# Side-chain recognition at a helix and loop of carbon monoxide dehydrogenase

A phenylalanine projects from a helix of the target, bacterial carbon monoxide dehydrogenase, with an arginine beside it and a short loop nearby. This surface is the site for a 69-residue minibinder. All complexes described here are models, and the effects on binding are predicted from them, not measured.

Target sequence, possibly a single domain of the protein: MRVDGTFSFNANPEKVWDVLLDPEALKACIPGCQSMTLTGENTYVITLTVGIAQFKGTYDGNVSIQDAQRPDHYEIHVDGKGRPGWVRGVGKIKLVDSGNSTTTVEVEGDATIGGPVFSIGSRFVPPAAKLLMGQFFNAMKKRVEGSAS

Starting binder: RRRRRRGRRERRAMRARLRNQLSNIQIALELARIAREQGDDDMAREFLREAAEEGRKFRRSLVEFLDDD

Backbone model:
Amino acid sequence: MRVDGTFSFNANPEKVWDVLLDPEALKACIPGCQSMTLTGENTYVITLTVGIAQFKGTYDGNVSIQDAQRPDHYEIHVDGKGRPGWVRGVGKIKLVDSGNSTTTVEVEGDATIGGPVFSIGSRFVPPAAKLLMGQFFNAMKKRVEGSAS
Amino acid sequence: RRRRRRGRRERRAMRARLRNQLSNIQIALELARIAREQGDDDMAREFLREAAEEGRKFRRSLVEFLDDD
């Protein structure tokens, strides 16, 4: 499953990078995130709740940030499971300096999902993932642009 | 024998279709709500349209299932 997106921030790439990779910002901006705990080098255990119809449930997972080169790009590797099913994926994130203190964040995501609940309504999973990604980046945008310097 | 097994398998498939169609309605409605919360009215309308279409399919499937009595 492919999940792609582009998001514009009114900040320079270094500021956008530092907020996107800040664990407190991640915890605040990931929809339904209940906890996020550092367990190793750029590795976190997270718990989140999803409220979308039959996908509703608590999920526990691992998040790993890899191939990071500040402020240019990084990969985020996710592995999660809950009662409704499981997910595993890789997101490739690239920050492009668009001038005028504006950054474009390009996301190329590839994920696999499984489990009995996800087999029902699976055609909605890609658009649901895109909406949740939009929620995340909208929250991040507010956090980045609401920071007073 | 074989006819009963095909009838039972066919009824099981009809119930699964109804369950899937109902789930699709619920998912589409929740996605419409989320899209509206993000200010994406076009996407919200598209999900509502999908929910309505699935609702029509559900009604047709339900009538077919009930007529199997």
């Amino acid at each position: 499953m492919r999940v792609d997106g582009t998001f514009s921030f009114n900040a320079n790439p270094e500021k956008v990078w530092d907020v996107l990779l800040d664990p407190e910002a991640l915890k605040a901006c990931i929809p339904g995130c209940q906890s996020m705990t550092l367990t190793g080098e750029n590795t976190y255990v997270i718990t989140l709740t999803v409220g979308i119809a039959q996908f509703k449930g608590t999920y526990d997972g691992n998040v790993s940030i890899q191939d990071a080169q500040r402020p240019d790009h990084y990969e985020i590797h996710v592995d999660g499971k809950g009662r409704p099913g499981w997910v595993r994926g890789v997101g490739k994130i690239k920050l492009v300096d668009s001038g005028n203190s504006t950054t474009t964040v390009e996301v190329e995501g590839d994920a696999t999902i499984g489990g009995p609940v996800f087999s029902i309504g699976s055609r909605f999973v890609p658009p649901a993932a895109k909406l949740l990604m939009g929620q995340f980046f909208n929250a991040m945008k507010k956090r980045v642009e609401g920071s007073a310097s | 024998r074989r006819r009963r097994r095909r009838g039972r398998r066919e009824r099981r498939a009809m119930r699964a279709r109804l369950r899937n169609q109902l789930s699709n309605i619920q998912i589409a409605l929740e996605l419409a709500r989320i899209a509206r919360e993000q200010g994406d009215d076009d996407m919200a309308r598209e999900f509502l349209r999908e929910a309505a279409e699935e609702g029509r399919k559900f009604r047709r499937s339900l009538v077919e299932f009930l007529d199997d009595d």

The phenylalanine is target F124, which shares the helical part of the site with I120, R123, P127, A128, L131 and Q135. The target loop runs from G51 to F55. The binder's first helix lies against both elements, while its second meets the helical part. Each round alters the working design, the best sequence so far, and is compared with it.

## Round 1. S23→A and Q26→D

Together, S23→A and Q26→D are predicted to be beneficial, and both enter the working design. In the binder's first helix, position 23 only grazes target Q54 and I120, and position 26 target A53, before and after the change. Alanine favors a helix more than serine does, but the contacts do not explain the gain.

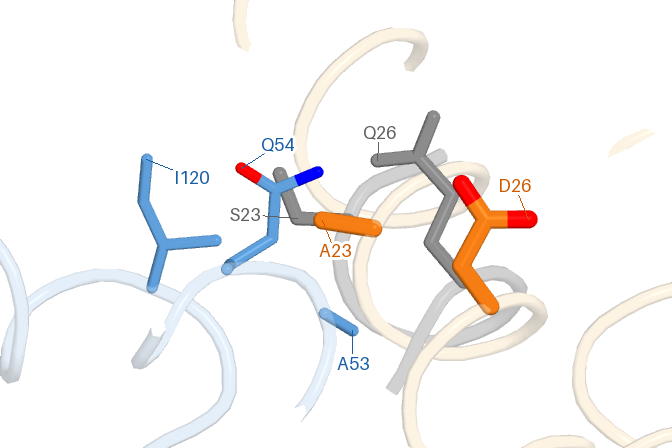
S23→A and Q26→D near target A53, Q54 and I120, with old side chains in gray, new ones in orange and target residues in blue. Here and below, any dashes link polar atoms that lie close in one sampled model; the discussion ignores those that don't recur across predictions.

## Round 2. I27→V and Q38→Y

Predicted affinity decreases with I27→V and Q38→Y, and neither is kept. In the first helix, the shorter valine still touches target A53, F55 and F124 but loses Q54. The tyrosine stays against target Q135 without the glutamine's hydrogen bond to the backbone of L131. Either loss could be responsible.

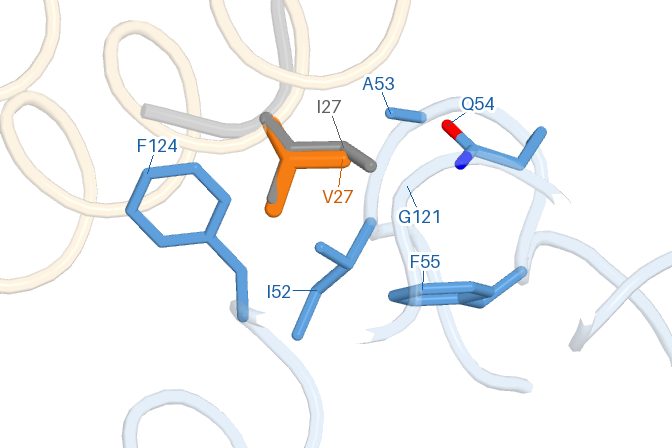
I27→V among target A53, Q54, F55 and F124.

## Round 3. E30→L, L31→M and F47→S

Combining E30→L, L31→M and F47→S is predicted to be strongly deleterious, and the set is discarded. No reliable complex emerges. Beforehand, binder E30 touches target I52, L31 nestles among I52, F124, A128 and L131, and F47, on the second helix, covers P127 and L131. Disturbing so much nonpolar contact at once plausibly undermines the interface.

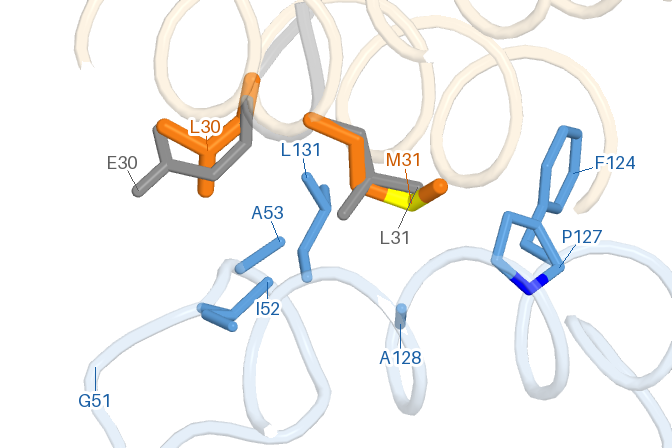
L31→M and E30→L near target I52, A53, F124 and L131.

## Round 4. D26→I

D26→I is predicted to be neutral, so aspartate stays. Both side chains merely brush target A53. A hydrophobic group apparently has little to bury at this edge of the interface.

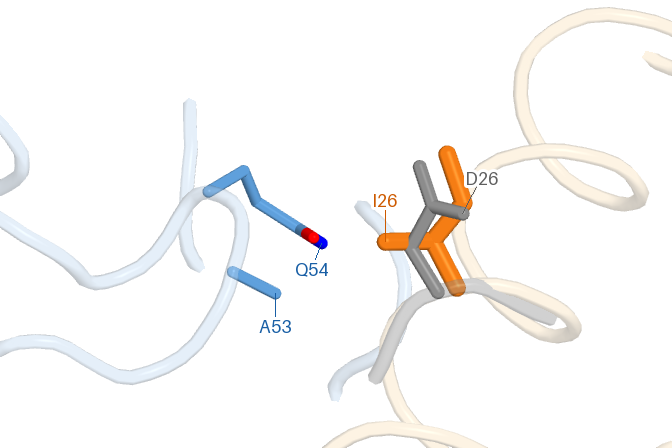
D26→I beside target A53 and Q54.

## Round 5. A23→R, Q38→R and F47→M

With A23→R, Q38→R and F47→M, computed binding is essentially unchanged, and none is adopted. Binder R23 makes fuller contact with target Q54 and I120, while R38 hydrogen-bonds to Q135 instead of the L131 backbone. M47 keeps target P127 and exchanges L131 for F124. Elsewhere, binder I27 loses target F55 and binder L31 loses target L131, so gains and losses may cancel.

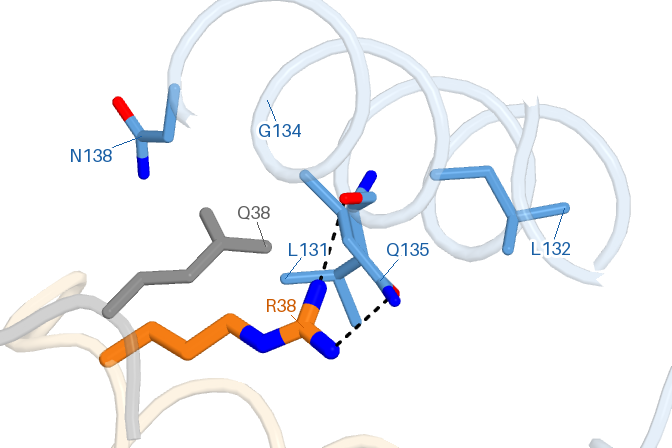
Q38→R near target L131, G134 and Q135.

## Round 6. A35→W

Computed binding goes down sharply with A35→W, which is rejected. The alanine, in the first helix, lightly touches target L131, whereas the tryptophan variant yields no dependable binding arrangement. The likely reason is that the large indole ring cannot fit where a methyl group does.

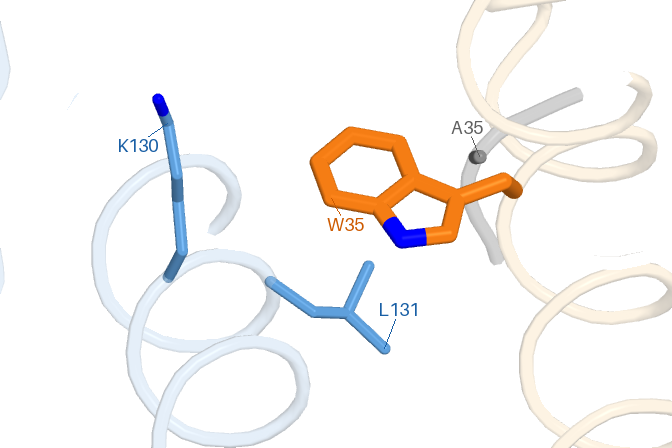
A35→W beside target K130 and L131.

## Round 7. L31→F and E54→A

The predicted effect of L31→F with E54→A is negative, and the pair is dropped. Binder F31 reaches target L132 but gives up F124, while alanine in the second helix removes a salt bridge to target R123. Neighbors shift too: binder A35, M43 and F47 gain contacts, but I27 loses target F124 and I34 loses target I52. The cost could lie in the altered packing, the missing charge or both.

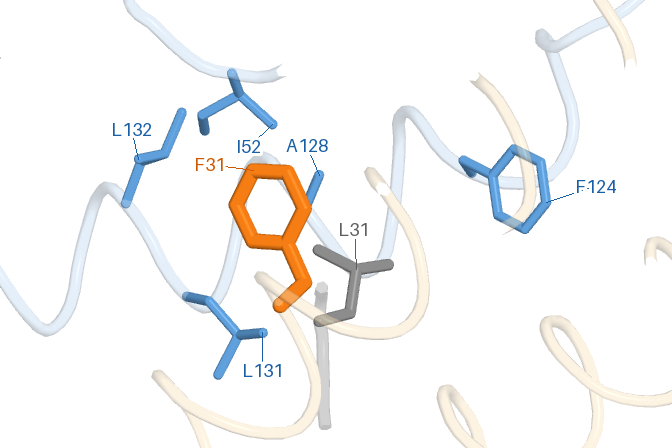
L31→F among target I52, F124, A128, L131 and L132.

## Round 8. E50→V

E50→V lowers predicted affinity and is not retained. The glutamate, on the second helix, both touches target F124 and forms a salt bridge with R123. Valine preserves only the F124 contact, and binder K57 now lies close to the likewise positive R123. This single substitution suggests that the negative charge matters here.

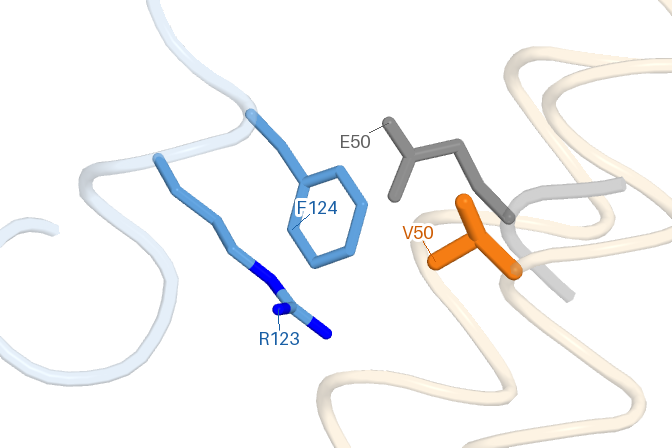
E50→V beside target R123 and F124.

## Round 9. D26→E

The predicted effect of D26→E is negligible, and the working design stands. Aspartate skims target A53, while the longer glutamate finds no consistent partner. Together with round 4, this marks binder position 26 as tolerant.

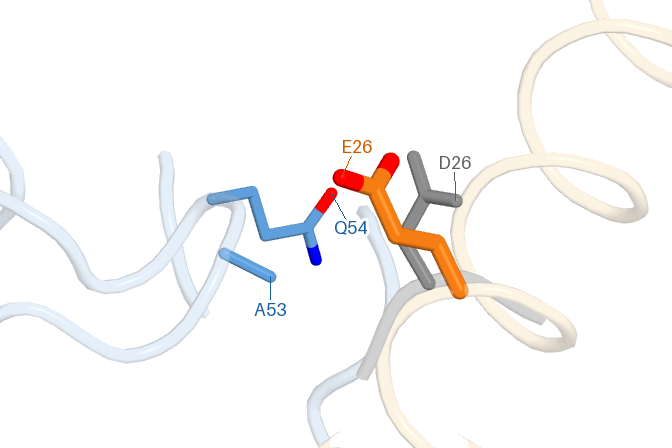
D26→E near target A53 and Q54.

## Round 10. N24→L and E30→D

Predicted affinity increases with N24→L and E30→D, and both are carried forward. In the first helix, leucine gives up the asparagine's hydrogen bond to the backbone of target G121, but keeps F124 and adds I120, a good chemical match. The shorter aspartate retains target I52, adds A53 and hydrogen-bonds to the A53 backbone. Binder A35 also settles against target L131, and F47 against F124. Either substitution could supply the gain.

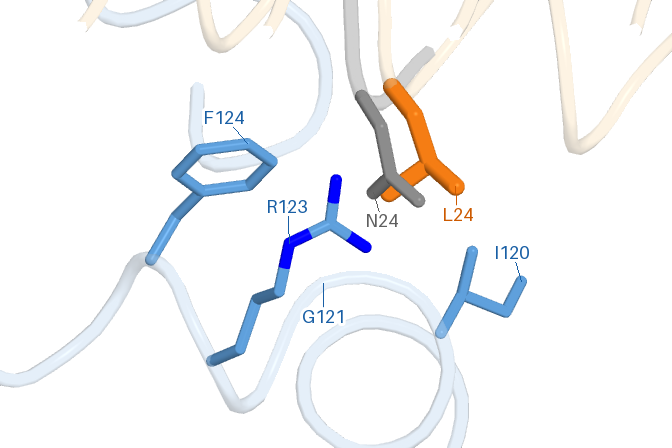
N24→L near target I120, G121 and F124.

## Round 11. A23→P and D30→N

A23→P with D30→N produces a large fall in predicted affinity, and both are set aside. The proline still touches target Q54 but may distort the binder's first helix. The asparagine loses the A53 backbone bond and only brushes target G51 and I52. Binder D26 gains target A53 while L31 loses I52, suggesting a shifted grip on the loop.

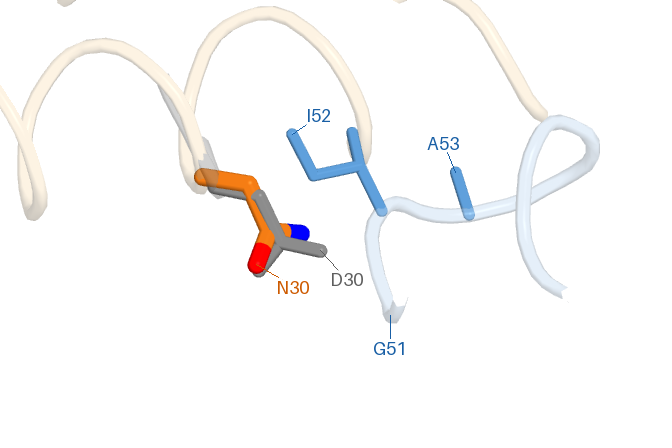
D30→N beside target G51, I52 and A53.

## Round 12. R33→W, I34→V and E54→R

Computed binding goes down with R33→W, I34→V and E54→R, so none is kept. Binder position 33 loses its faint contact with target G51, and the smaller V34 holds target L131 but not I52. Binder R54 touches target F124, yet replaces the salt bridge to R123 with a like-charge pairing. Binder F47 also leaves target L131. Repulsion and thinner packing are both plausible causes.

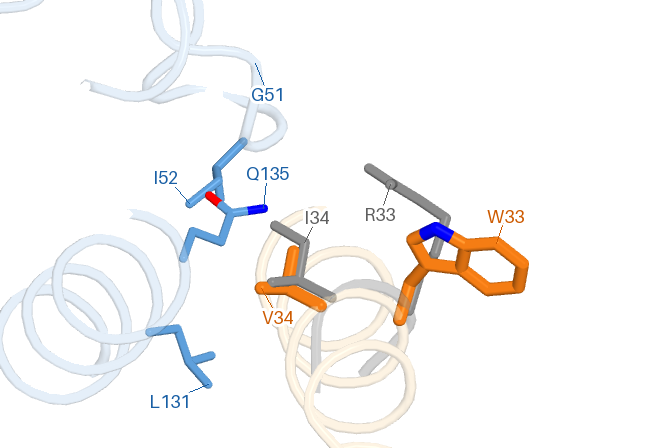
I34→V and R33→W near target G51, I52 and L131.

## Round 13. L31→P and F47→L

The predicted effect of L31→P and F47→L is strongly negative, and they are discarded. The model no longer places the binder with confidence. The original side chains together cover target I52, F124, P127, A128 and L131. Proline, which cannot donate a helical backbone hydrogen bond, is the likelier cause, although it is not tested alone.

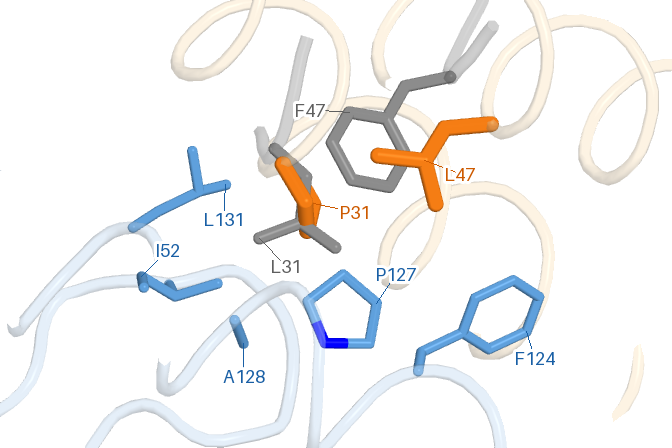
L31→P and F47→L among target I52, F124, P127 and L131.

## Round 14. L31→F and E54→P

L31→F paired with E54→P is predicted to be highly deleterious and is rejected. No credible complex forms once the central leucine and this salt bridge to target R123 are replaced. Binder F31 still allows a complex in round 7, so proline in the second helix may add the further damage, though the backgrounds differ.

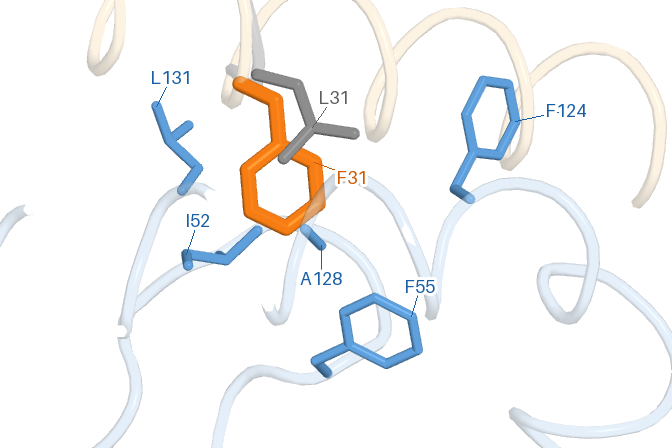
L31→F among target I52, F55, F124 and L131.

## Round 15. D30→I

D30→I is predicted to be deleterious, and aspartate remains. Isoleucine touches target I52 but loses A53, including the backbone hydrogen bond. Binder I34 trades target I52 for Q135, and Q38 gains target G134. The loop backbone seems to need a hydrogen-bond partner here, which a hydrocarbon side chain cannot provide.

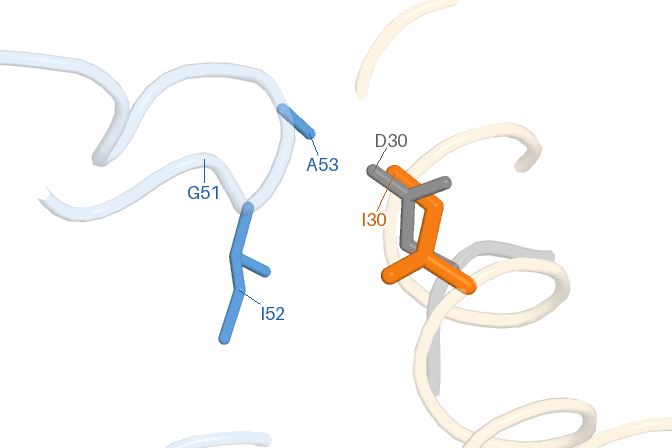
D30→I beside target G51, I52 and A53.

## Round 16. I27→N and L31→M

Predicted affinity decreases steeply with I27→N and L31→M, and neither is adopted. The asparagine hydrogen-bonds to the side chain and backbone of target Q54 but loses F55. The methionine gains target P127 while losing F124 and L131. Binder M43 picks up target K130, but N20, A23 and A35 all lose contacts. The new polar bonds apparently cannot repay the lost hydrophobic packing.

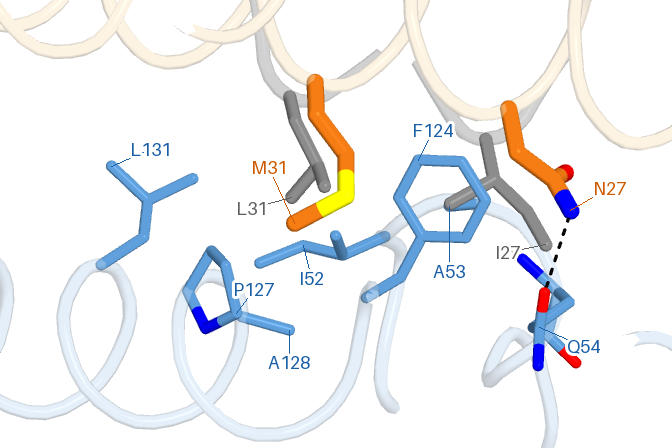
I27→N and L31→M near target I52, Q54, F124 and L131.

## Round 17. I34→M

Computed binding goes up with I34→M, which joins the working design. The longer, more flexible side chain keeps target I52 and L131 and extends from the first helix to L132. Binder Q38 gains target G134, while A35 loses L131. Fuller coverage of this nonpolar patch is the probable benefit.

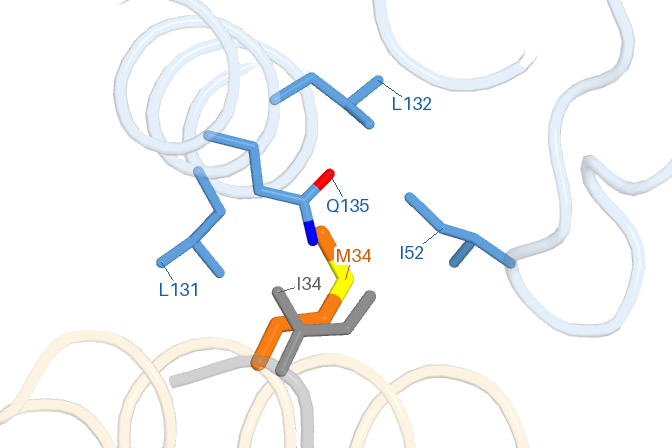
I34→M among target I52, L131 and L132.

## Round 18. R4→P, E10→G and F47→M

The predicted effect of R4→P, E10→G and F47→M is positive, and all are retained. Binder positions 4, in a loop, and 10, in the first helix, have no steady target contact before or after. M47 touches target F124 and P127, as the phenylalanine does. Binder L31 gains target P127, and A35 and Q38 gain packing against L131. Methionine may let its neighbors settle closer, but the distant substitutions could also contribute.

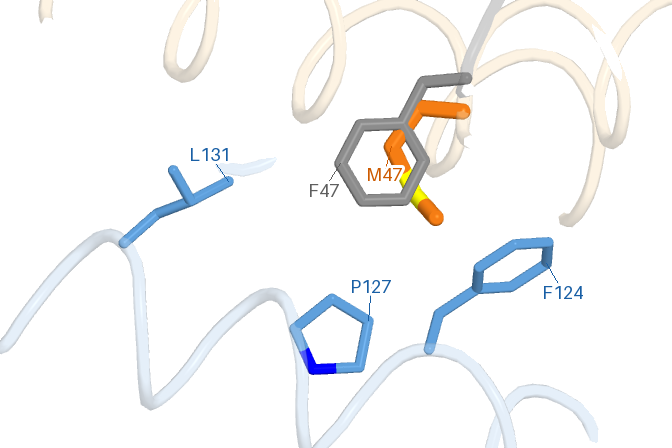
F47→M beside target F124, P127 and L131.

## The final design and the preferences of the site

The round 18 design is the best overall, with a confidently modeled interface and predicted binding far better than at the start. It carries R4→P, E10→G, S23→A, N24→L, Q26→D, E30→D, I34→M and F47→M.

Final binder: RRRPRRGRRGRRAMRARLRNQLALIDIALDLARMAREQGDDDMAREMLREAAEEGRKFRRSLVEFLDDD

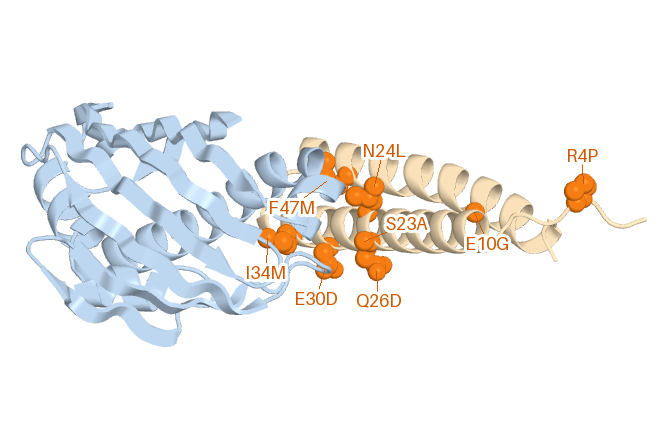
The whole final complex, with the target in pale blue, the binder in pale orange and side chains that differ from the start as orange spheres.

The predictions favor a nonpolar center, with binder L24, I27, A28, L31 and M47 surrounding target F124. Binder L31 also bridges to target I52 and L131, and every variant replacing it or I27 fares worse, though always alongside other substitutions. Position 34 favors methionine, long enough to reach target L132, while position 35 suits a small residue next to target L131.

Around this center, the models favor specific polar partners: aspartate at binder position 30 for the backbone of target A53, and glutamates at 50 and, less certainly, 54 for target R123. Binder Q38 bonds to the target L131 backbone, although arginine is tolerated in one combination. Position 26 is permissive, even though its aspartate finally hydrogen-bonds to target Q54.

The predictions argue against bulk at binder position 35, a purely hydrophobic residue at 30, and lost or reversed negative charge near target R123. They also disfavor variants that put proline in the contacting stretches of the helices or trade central nonpolar packing for polar contacts.